The starting design is a minibinder of 81 residues that lays two helices against a helical surface of its target, a DUF5655 domain-containing protein from Clostridium.

Target: MIKEYSLESLLAGSITLSKKYMKVSDLSREFFKKSVDFAIENNIAVNNPEMEEYRYVAMGSNYRGERVERNFVLVRPLKNELSFHIWRNEYKLDLKDLSYKTTKHNGPDWIVLNADTNEKLNKIFAIILELYGNA

Starting binder: SSEERREELERRLDELEAEVERNNDEFDRYADEAEREIRAQGGRLSPSFKRRVARRLARFFRRRDALDKAIAQIRLELAAA

The predicted pose of the binder on its target:
């Protein structure tokens, strides 16, 4: 997990993500930048594998005192919106009237929320803060 | 005149959009070359190679950001006219 980063270092660490970032619309890039600022402002650790996404992560301890890294949010720039895949781990999250999807691959513990407006983006950030506050 | 100003802004917008396209094309070529070199080395990267790639990519990102801001400013001026 990466605890100190910037937009530049995050993108430069993944050519695959950088290529996607440069191809998407101005709106998606703007929202991507805001998602990085959000993570920095809230001390959220990240991972940037060679994929068309980066990830918000958290560390926790299991019953044996072992620290375990877990992906909580996948942040995926799409052509005209920013997509968030969020692991709710059966929490009852207030989704703030946002429409959501589940995927057949991830099962019911993961939801997909997409933002193509600032209102939706800010609501998604609030949902993520609730998730981290309960973790 | 206001019509002359609008035409000037539209020409400037076209020039900036062409610059965006050129920046994107240069980025694509560089990124493809970097990916090929990484693959040829079996994914092993020296620290100097990593820094060189990061520095070059950052220049593409900064140039694109500057162009996006200039375009946004012109579009605000056109909308206000």
């Amino acid at each position: 997990m990466i605890k100190e980063y910037s937009l530049e270092s995050l993108l430069a660490g993944s050519i695959t993500l950088s290529k996607k970032y440069m191809k998407v619309s101005d709106l998606s890039r703007e929202f991507f930048k805001k998602s990085v600022d959000f993570a920095i402002e809230n001390n959220i650790a990240v991972n940037n594998p060679e994929m068309e996404e980066y990830r918000y992560v958290a560390m926790g301890s299991n019953y044996r005192g072992e620290r375990v890294e877990r992906n909580f949010v996948l942040v995926r720039p799409l052509k005209n919106e920013l997509s968030f895949h969020i692991w709710r781990n059966e929490y009852k999250l207030d989704l703030k009237d946002l429409s959501y999807k589940t995927t057949k691959h991830n099962g019911p513990d993961w939801i997909v929320l997409n933002a193509d407006t600032n209102e939706k983006l800010n609501k998604i950030f609030a949902i993520i803060l609730e998730l981290y506050g309960n973790a | 005149s206001s019509e002359e100003r609008r035409e000037e802004l539209e020409r400037r917008l076209d020039e900036l959009e062409a610059e965006v396209e050129r920046n994107n094309d240069e980025f694509d070529r560089y990124a493809d070359e970097a990916e090929r070199e990484i693959r040829a080395q079996g994914g092993r990267l020296s620290p100097s190679f990593k820094r060189r790639v990061a520095r070059r990519l950052a220049r593409f990102f900064r140039r694109r950001d500057a162009l996006d801001k200039a375009i946004a400013q012109i579009r605000l001026e056109l909308a206000a006219a």

All structures and outcomes here are computed by comparing predicted interfaces, and none is measured.

On binder helix 1, F27 lies against target S18, K19 and M22. A31 also touches target K19, D32 and E35 form salt bridges with it, and E35 rests on target I15.

On binder helix 2, L57 meets target A12, A58 meets target E8, and F61 sits among target L11, S18, Y21 and M22. Binder R62, D65 and D68 pair with target E8, K33 and R29, respectively, with D68 also near target D26. Binder R64 touches target M22, hydrogen-bonds to its backbone and lies close to target R29.

Every mutation is in the binder. Each mutant is built from, and compared with, the current lead, initially the starting design.

## Mutant 1

Problem: Is the binder predicted to bind the target better with F61R?

Solution: No, far worse. The F61 ring fits among target L11, S18, Y21 and M22, and with arginine the model cannot place the binder reliably. A charged, flexible chain probably suits this largely nonpolar patch poorly.

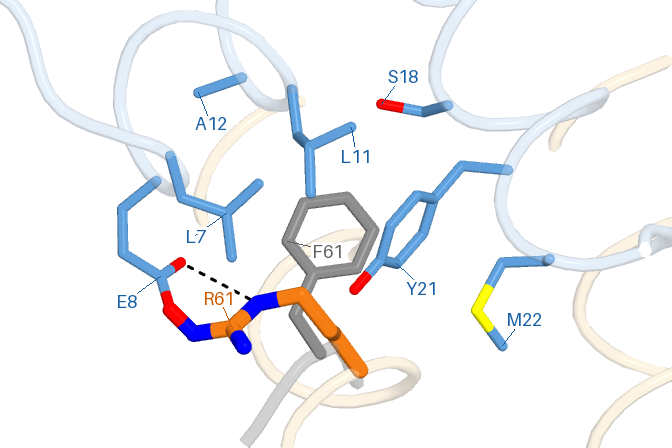
F61R near target L11, S18, Y21 and M22, with the old side chain gray, the new one orange and target residues blue. In every panel, a dashed line is a polar contact in that particular model; the text counts only contacts that most of the models share.

## Mutant 2

Problem: How would you characterise the modelled impact of F27T with F61Y on the bound state?

Solution: It is strongly destabilised, and no trustworthy arrangement emerges. Both phenylalanines touch target S18 and M22. Threonine removes one ring and tyrosine adds a polar hydroxyl to the other, so either mutation could be responsible.

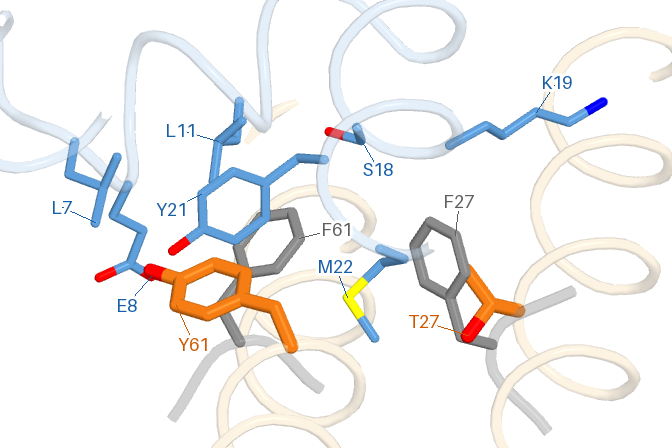
F27T and F61Y near target L11, S18, K19, Y21 and M22.

## Mutant 3

Problem: Would the A58H mutant be expected to bind less well than the current lead?

Solution: Yes, less well. Histidine touches target E8 as alanine does, but the salt bridge from binder R62 to E8 disappears. The larger side chain may crowd that pair, one helical turn away.

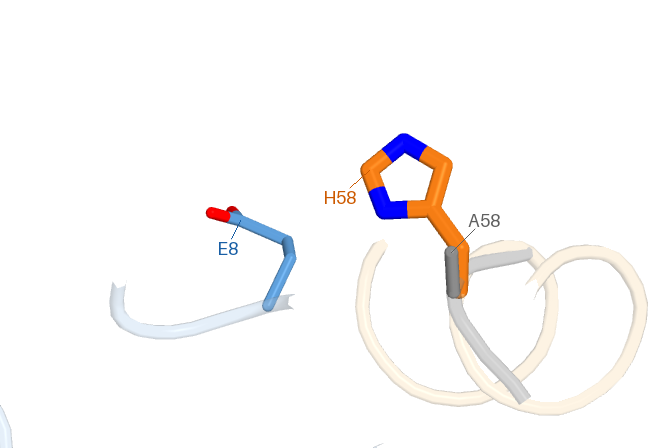
A58H beside target E8.

## Mutant 4

Problem: Classify F27W as affinity-enhancing, affinity-reducing or neutral in the prediction.

Solution: Strongly affinity-reducing. Phenylalanine fits against target S18, K19 and M22, whereas tryptophan leaves the binder's position uncertain. Being aromatic is apparently not enough, and the double ring may be too bulky.

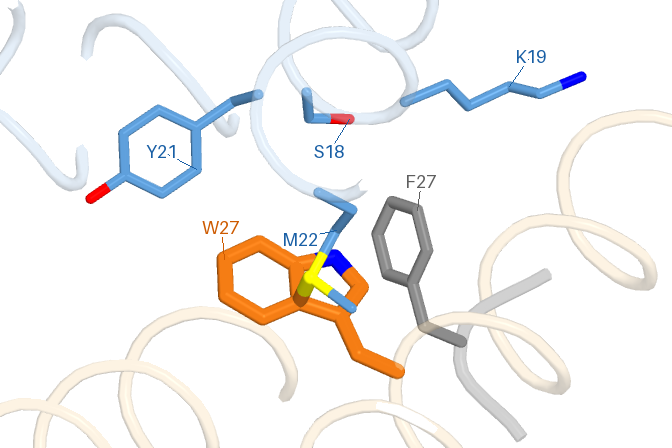
F27W near target S18, K19, Y21 and M22.

## Mutant 5

Problem: Should I expect D32W with R62K to leave binding intact, or change it?

Solution: Expect a change for the worse. The salt bridges from binder D32 to target K19 and from binder R62 to target E8 both vanish, and neither replacement keeps a consistent contact. Tryptophan has no charge, and lysine, though positive, has less reach than arginine. Their shares of the loss cannot be separated.

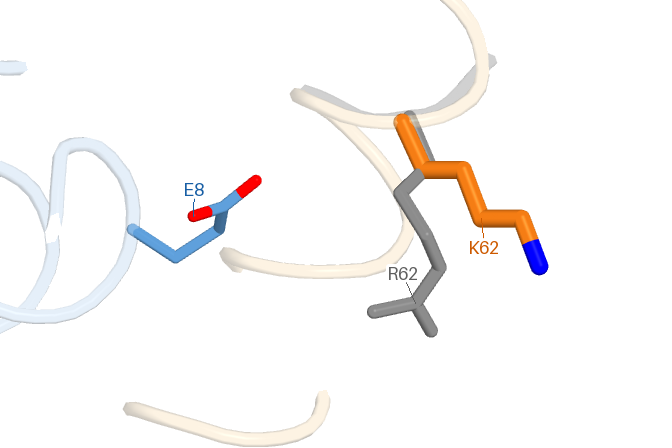
R62K beside target E8.

## Mutant 6

Problem: Does F27Y improve predicted binding?

Solution: No, it makes it far worse, with no dependable placement of the binder. Tyrosine adds only a hydroxyl to the ring that lies against target S18, K19 and M22. Together with F27W, this suggests a snug site with little tolerance for extra size or polarity.

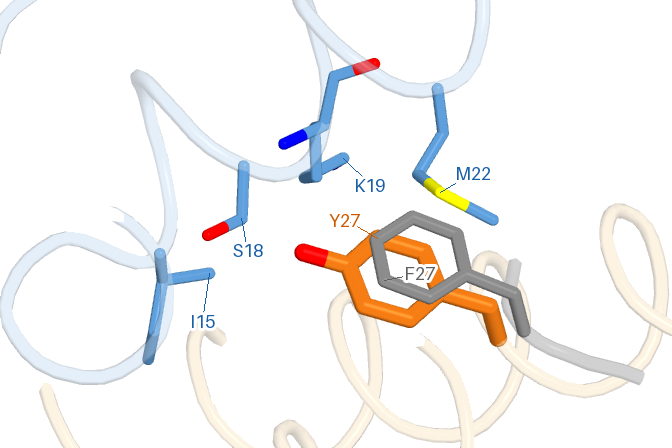
F27Y near target I15, S18, K19 and M22.

## Mutant 7

Problem: What do E35D and F61E together do to the modelled bound state?

Solution: They destabilise it greatly, leaving the complex poorly defined. Aspartate shortens the side chain that reaches target I15 and K19, while glutamate brings charge to the patch around target L11, Y21 and M22. The latter echoes F61R, but neither mutation is tested alone.

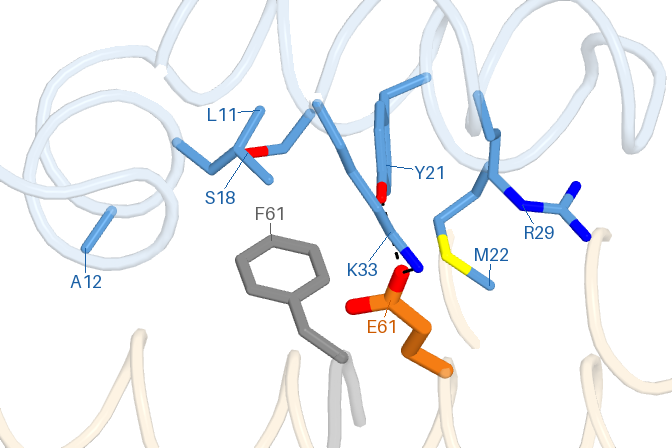
F61E near target L11, S18, Y21 and M22.

## Mutant 8

Problem: Is the N23Y mutant predicted to bind less well than the current lead?

Solution: Yes, much less well. Binder N23 only grazes target M22, yet with tyrosine the model finds no convincing fit. Crowding is possible, but so light a contact does not explain the loss.

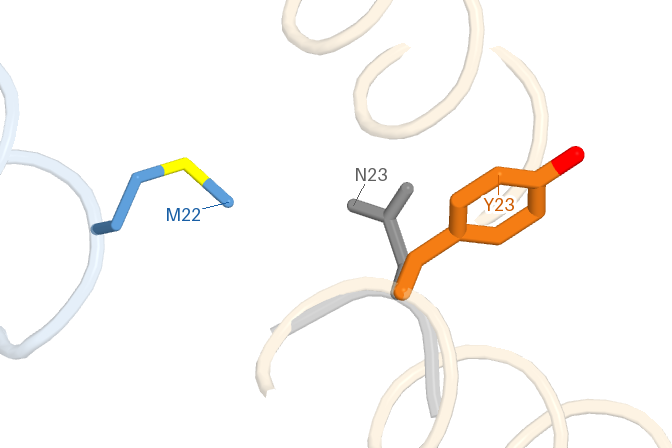
N23Y beside target M22.

## Mutant 9

Problem: Does E35W enhance, reduce or preserve computed affinity?

Solution: It reduces it. Tryptophan keeps the contact with target I15 but gives up the salt bridge to target K19. Glutamate probably suits this spot because its carbon chain can rest on the isoleucine while its charged tip meets the lysine.

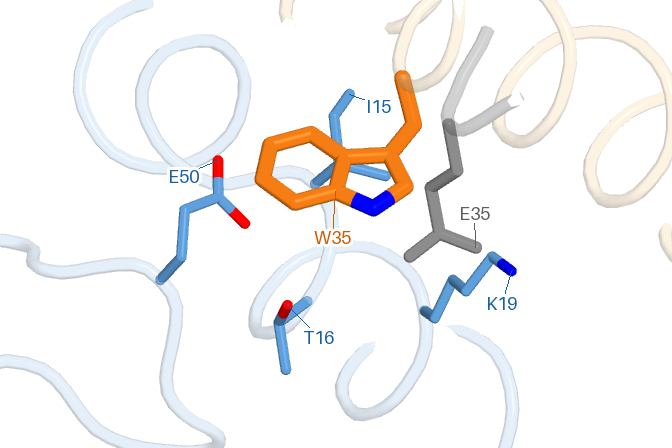
E35W near target I15 and K19.

## Mutant 10

Problem: Should I expect R64A to leave binding intact, or change it?

Solution: Expect a change for the better. Alanine still touches target M22. It gives up arginine's hydrogen bond to that residue's backbone, but also removes a positive charge from beside target R29, and this relief plausibly outweighs the lost bond. Binder D68 also no longer sits close to the like-charged target D26. R64A is carried forward into the current lead.

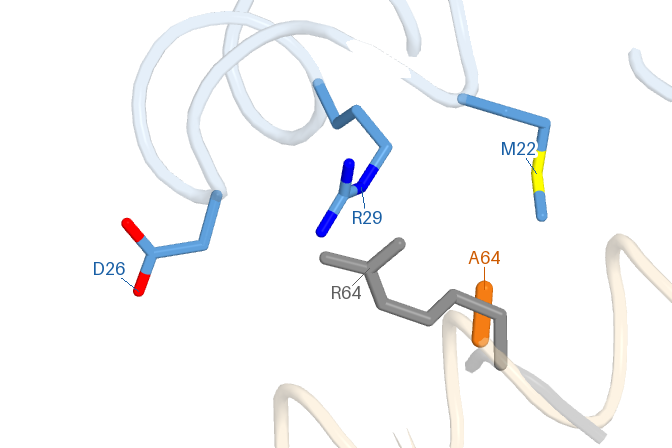
R64A near target M22, D26 and R29.

## Mutant 11

Problem: Does the model predict better binding with R62G?

Solution: No, far worse. The salt bridge to target E8 goes, glycine offers no lasting contact in return, and binder D68 is again near target D26. Glycine's flexibility may also weaken helix 2.

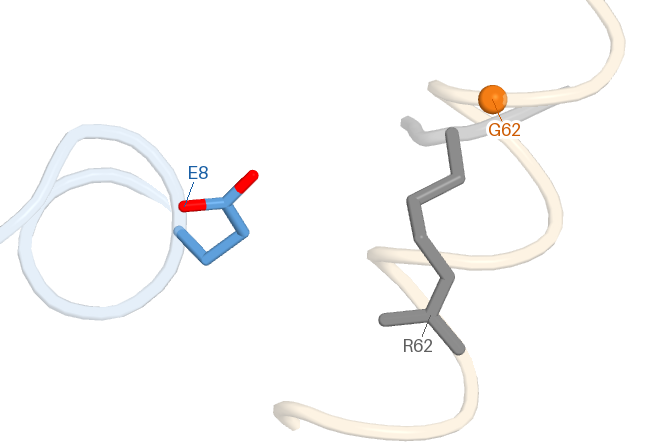
R62G beside target E8.

## Mutant 12

Problem: How does A31Y affect the predicted bound state?

Solution: It destabilises it severely, and the binder has no reliable position. Binder A31 sits against target K19, amid the other helix 1 residues that engage this lysine. There is probably room for a methyl group but not a ring.

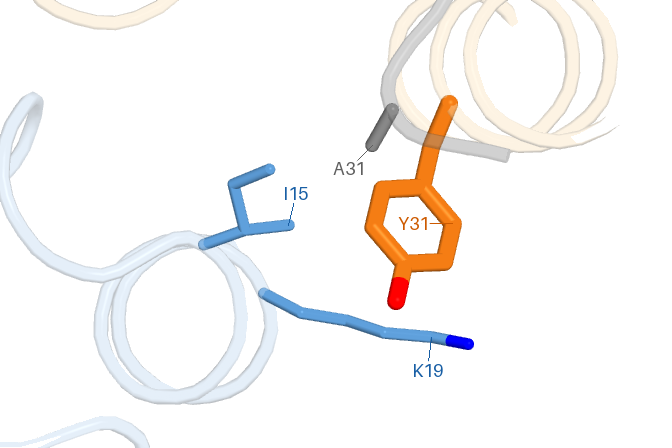
A31Y near target I15 and K19.

## Mutant 13

Problem: Would the R62Y mutant be expected to bind less well than the current lead?

Solution: Yes, less well, though the drop is smaller than with glycine. Tyrosine leans against target E8 but cannot form a salt bridge. Contact alone seems only a partial substitute for arginine's charge and reach.

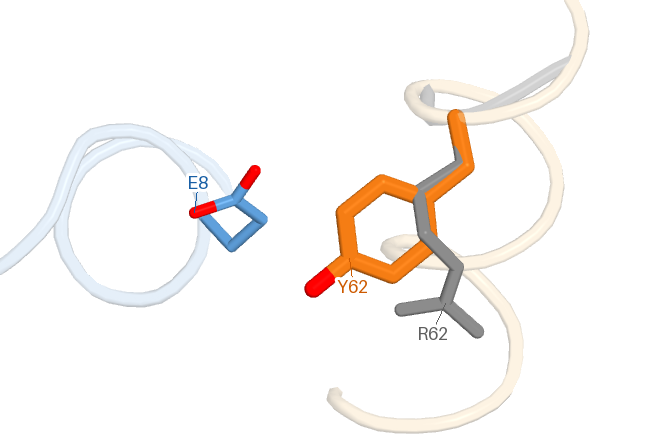
R62Y beside target E8.

## Mutant 14

Problem: Classify the mutant carrying N24F and D28E by its predicted effect on affinity.

Solution: Affinity-enhancing. Binder N24 only brushes target M22, whereas phenylalanine settles against both M22 and K23. Binder position 28 has no persistent target contact before or after. Covering the methionine and the lysine's carbon chain is a plausible source of the gain, but the mutations are not tested separately. Both join R64A in the current lead.

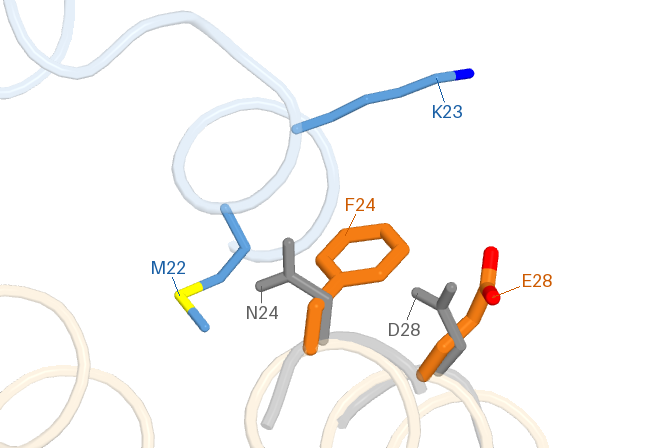
N24F and D28E, with target M22 and K23.

## Mutant 15

Problem: Should I expect A31D to preserve binding, or alter it?

Solution: Expect it to become far worse. Aspartate replaces alanine's simple contact with a salt bridge to target K19, but the surrounding interface shifts. Binder F24 loses target M22 and K23, and binder F27 trades target S18 for K23. Binder K50 gains contact with target I15 and a salt bridge to target E50.

The new charge pairs apparently cannot make up for the disturbed aromatic packing. As with A31Y, this position seems to need a small side chain.

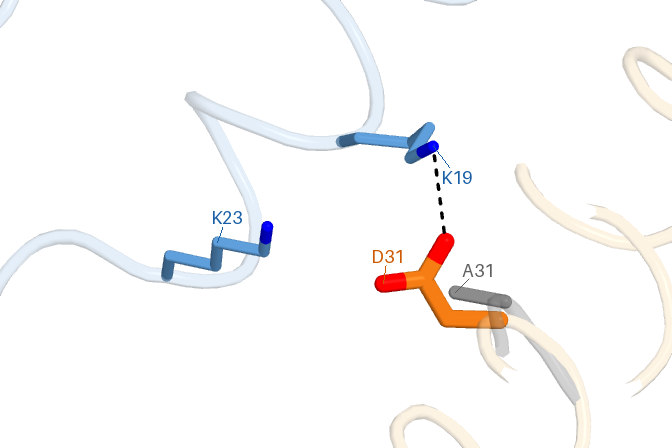
A31D near target K19 and K23, with the old binder laid onto the new pose.

## Mutant 16

Problem: Is the binder predicted to bind better with I71K?

Solution: Yes, better. Isoleucine makes no regular contact with the target, while lysine forms a salt bridge to target D26, and binder R75 now pairs with D26 too. Binder D68 is once more close to that aspartate, but the positive charges probably offset the repulsion. I71K is added to the current lead.

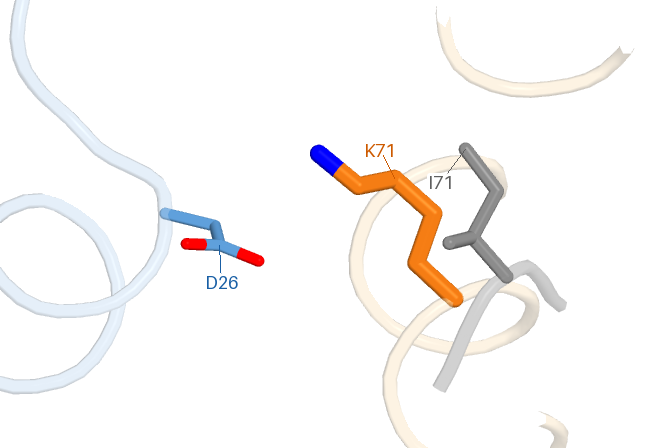
I71K beside target D26.

## Mutant 17

Problem: How would you characterise the modelled impact of L57I with F61D on the bound state?

Solution: It is strongly destabilised, and the binder sits differently. Position 57, formerly against target A12, takes over the patch of L11, S18, Y21 and M22 that binder F61 occupies in the lead. D61 touches and hydrogen-bonds to target Y21. The shift may keep a nonpolar group on that patch, though neither mutation can be blamed alone.

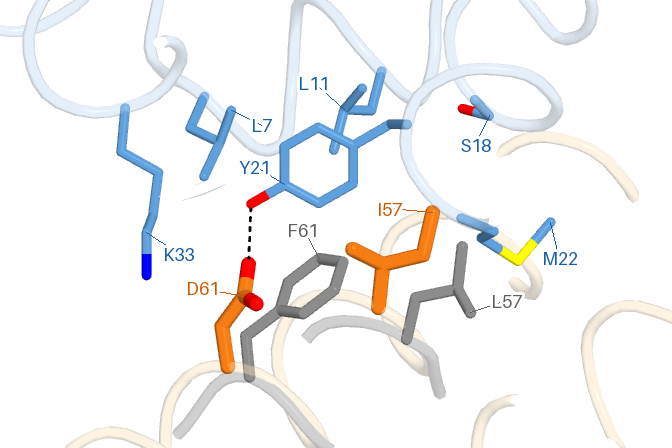
L57I and F61D near target L11, S18, Y21 and M22, with the old binder laid onto the new pose.

## Mutant 18

Problem: Would the D65I mutant be expected to bind less well than the current lead?

Solution: Yes, far less well, and the model cannot settle on a bound arrangement. Binder D65 forms a salt bridge with target K33, which nonpolar isoleucine cannot do. That pair may help anchor helix 2.

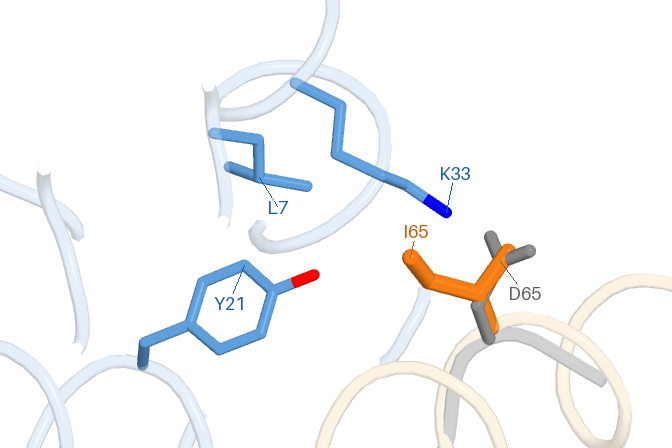
D65I near target Y21 and K33, with the mutant laid onto the earlier design's pose.

## What the target wants

The best design overall is mutant 16, carrying N24F, D28E, R64A and I71K. It is predicted to bind far better than the starting design, with a confidently modelled interface.

Final binder: SSEERREELERRLDELEAEVERNFDEFERYADEAEREIRAQGGRLSPSFKRRVARRLARFFRRADALDKAKAQIRLELAAA

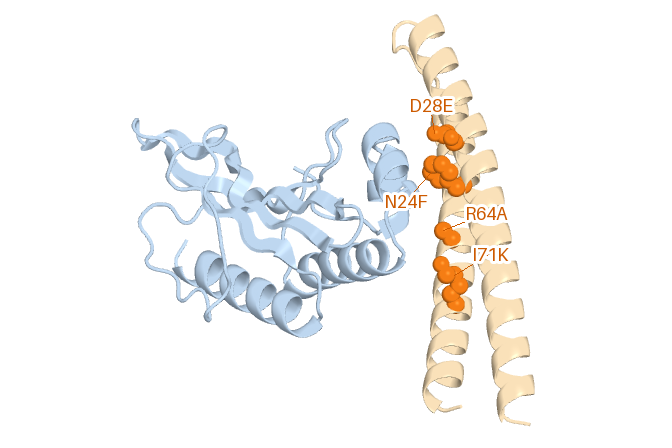
The whole final complex, with the target pale blue, the binder pale orange and side chains that differ from the start as orange spheres.

The predictions favor a nonpolar centre around target M22, with phenylalanine at binder positions 27 and 61. Every mutant that alters either fares far worse, even with another aromatic ring. Binder F24 extends this centre toward target K23, although its benefit is seen only together with D28E.

Around the centre, they favor complementary charges: binder E35 and D32 at target K19, R62 at E8, D65 at K33, and K71 and R75 at D26. The evidence is most direct for E35, R62, D65 and K71. Binder D68 also pairs with target R29, but is never varied.

Alanine is favored at binder positions 31, 58 and 64. The changes to avoid are extra bulk at 23, 27, 31 and 58, charge at 61, a positive side chain at 64 beside target R29, and any new salt bridge that comes at the cost of the aromatic packing.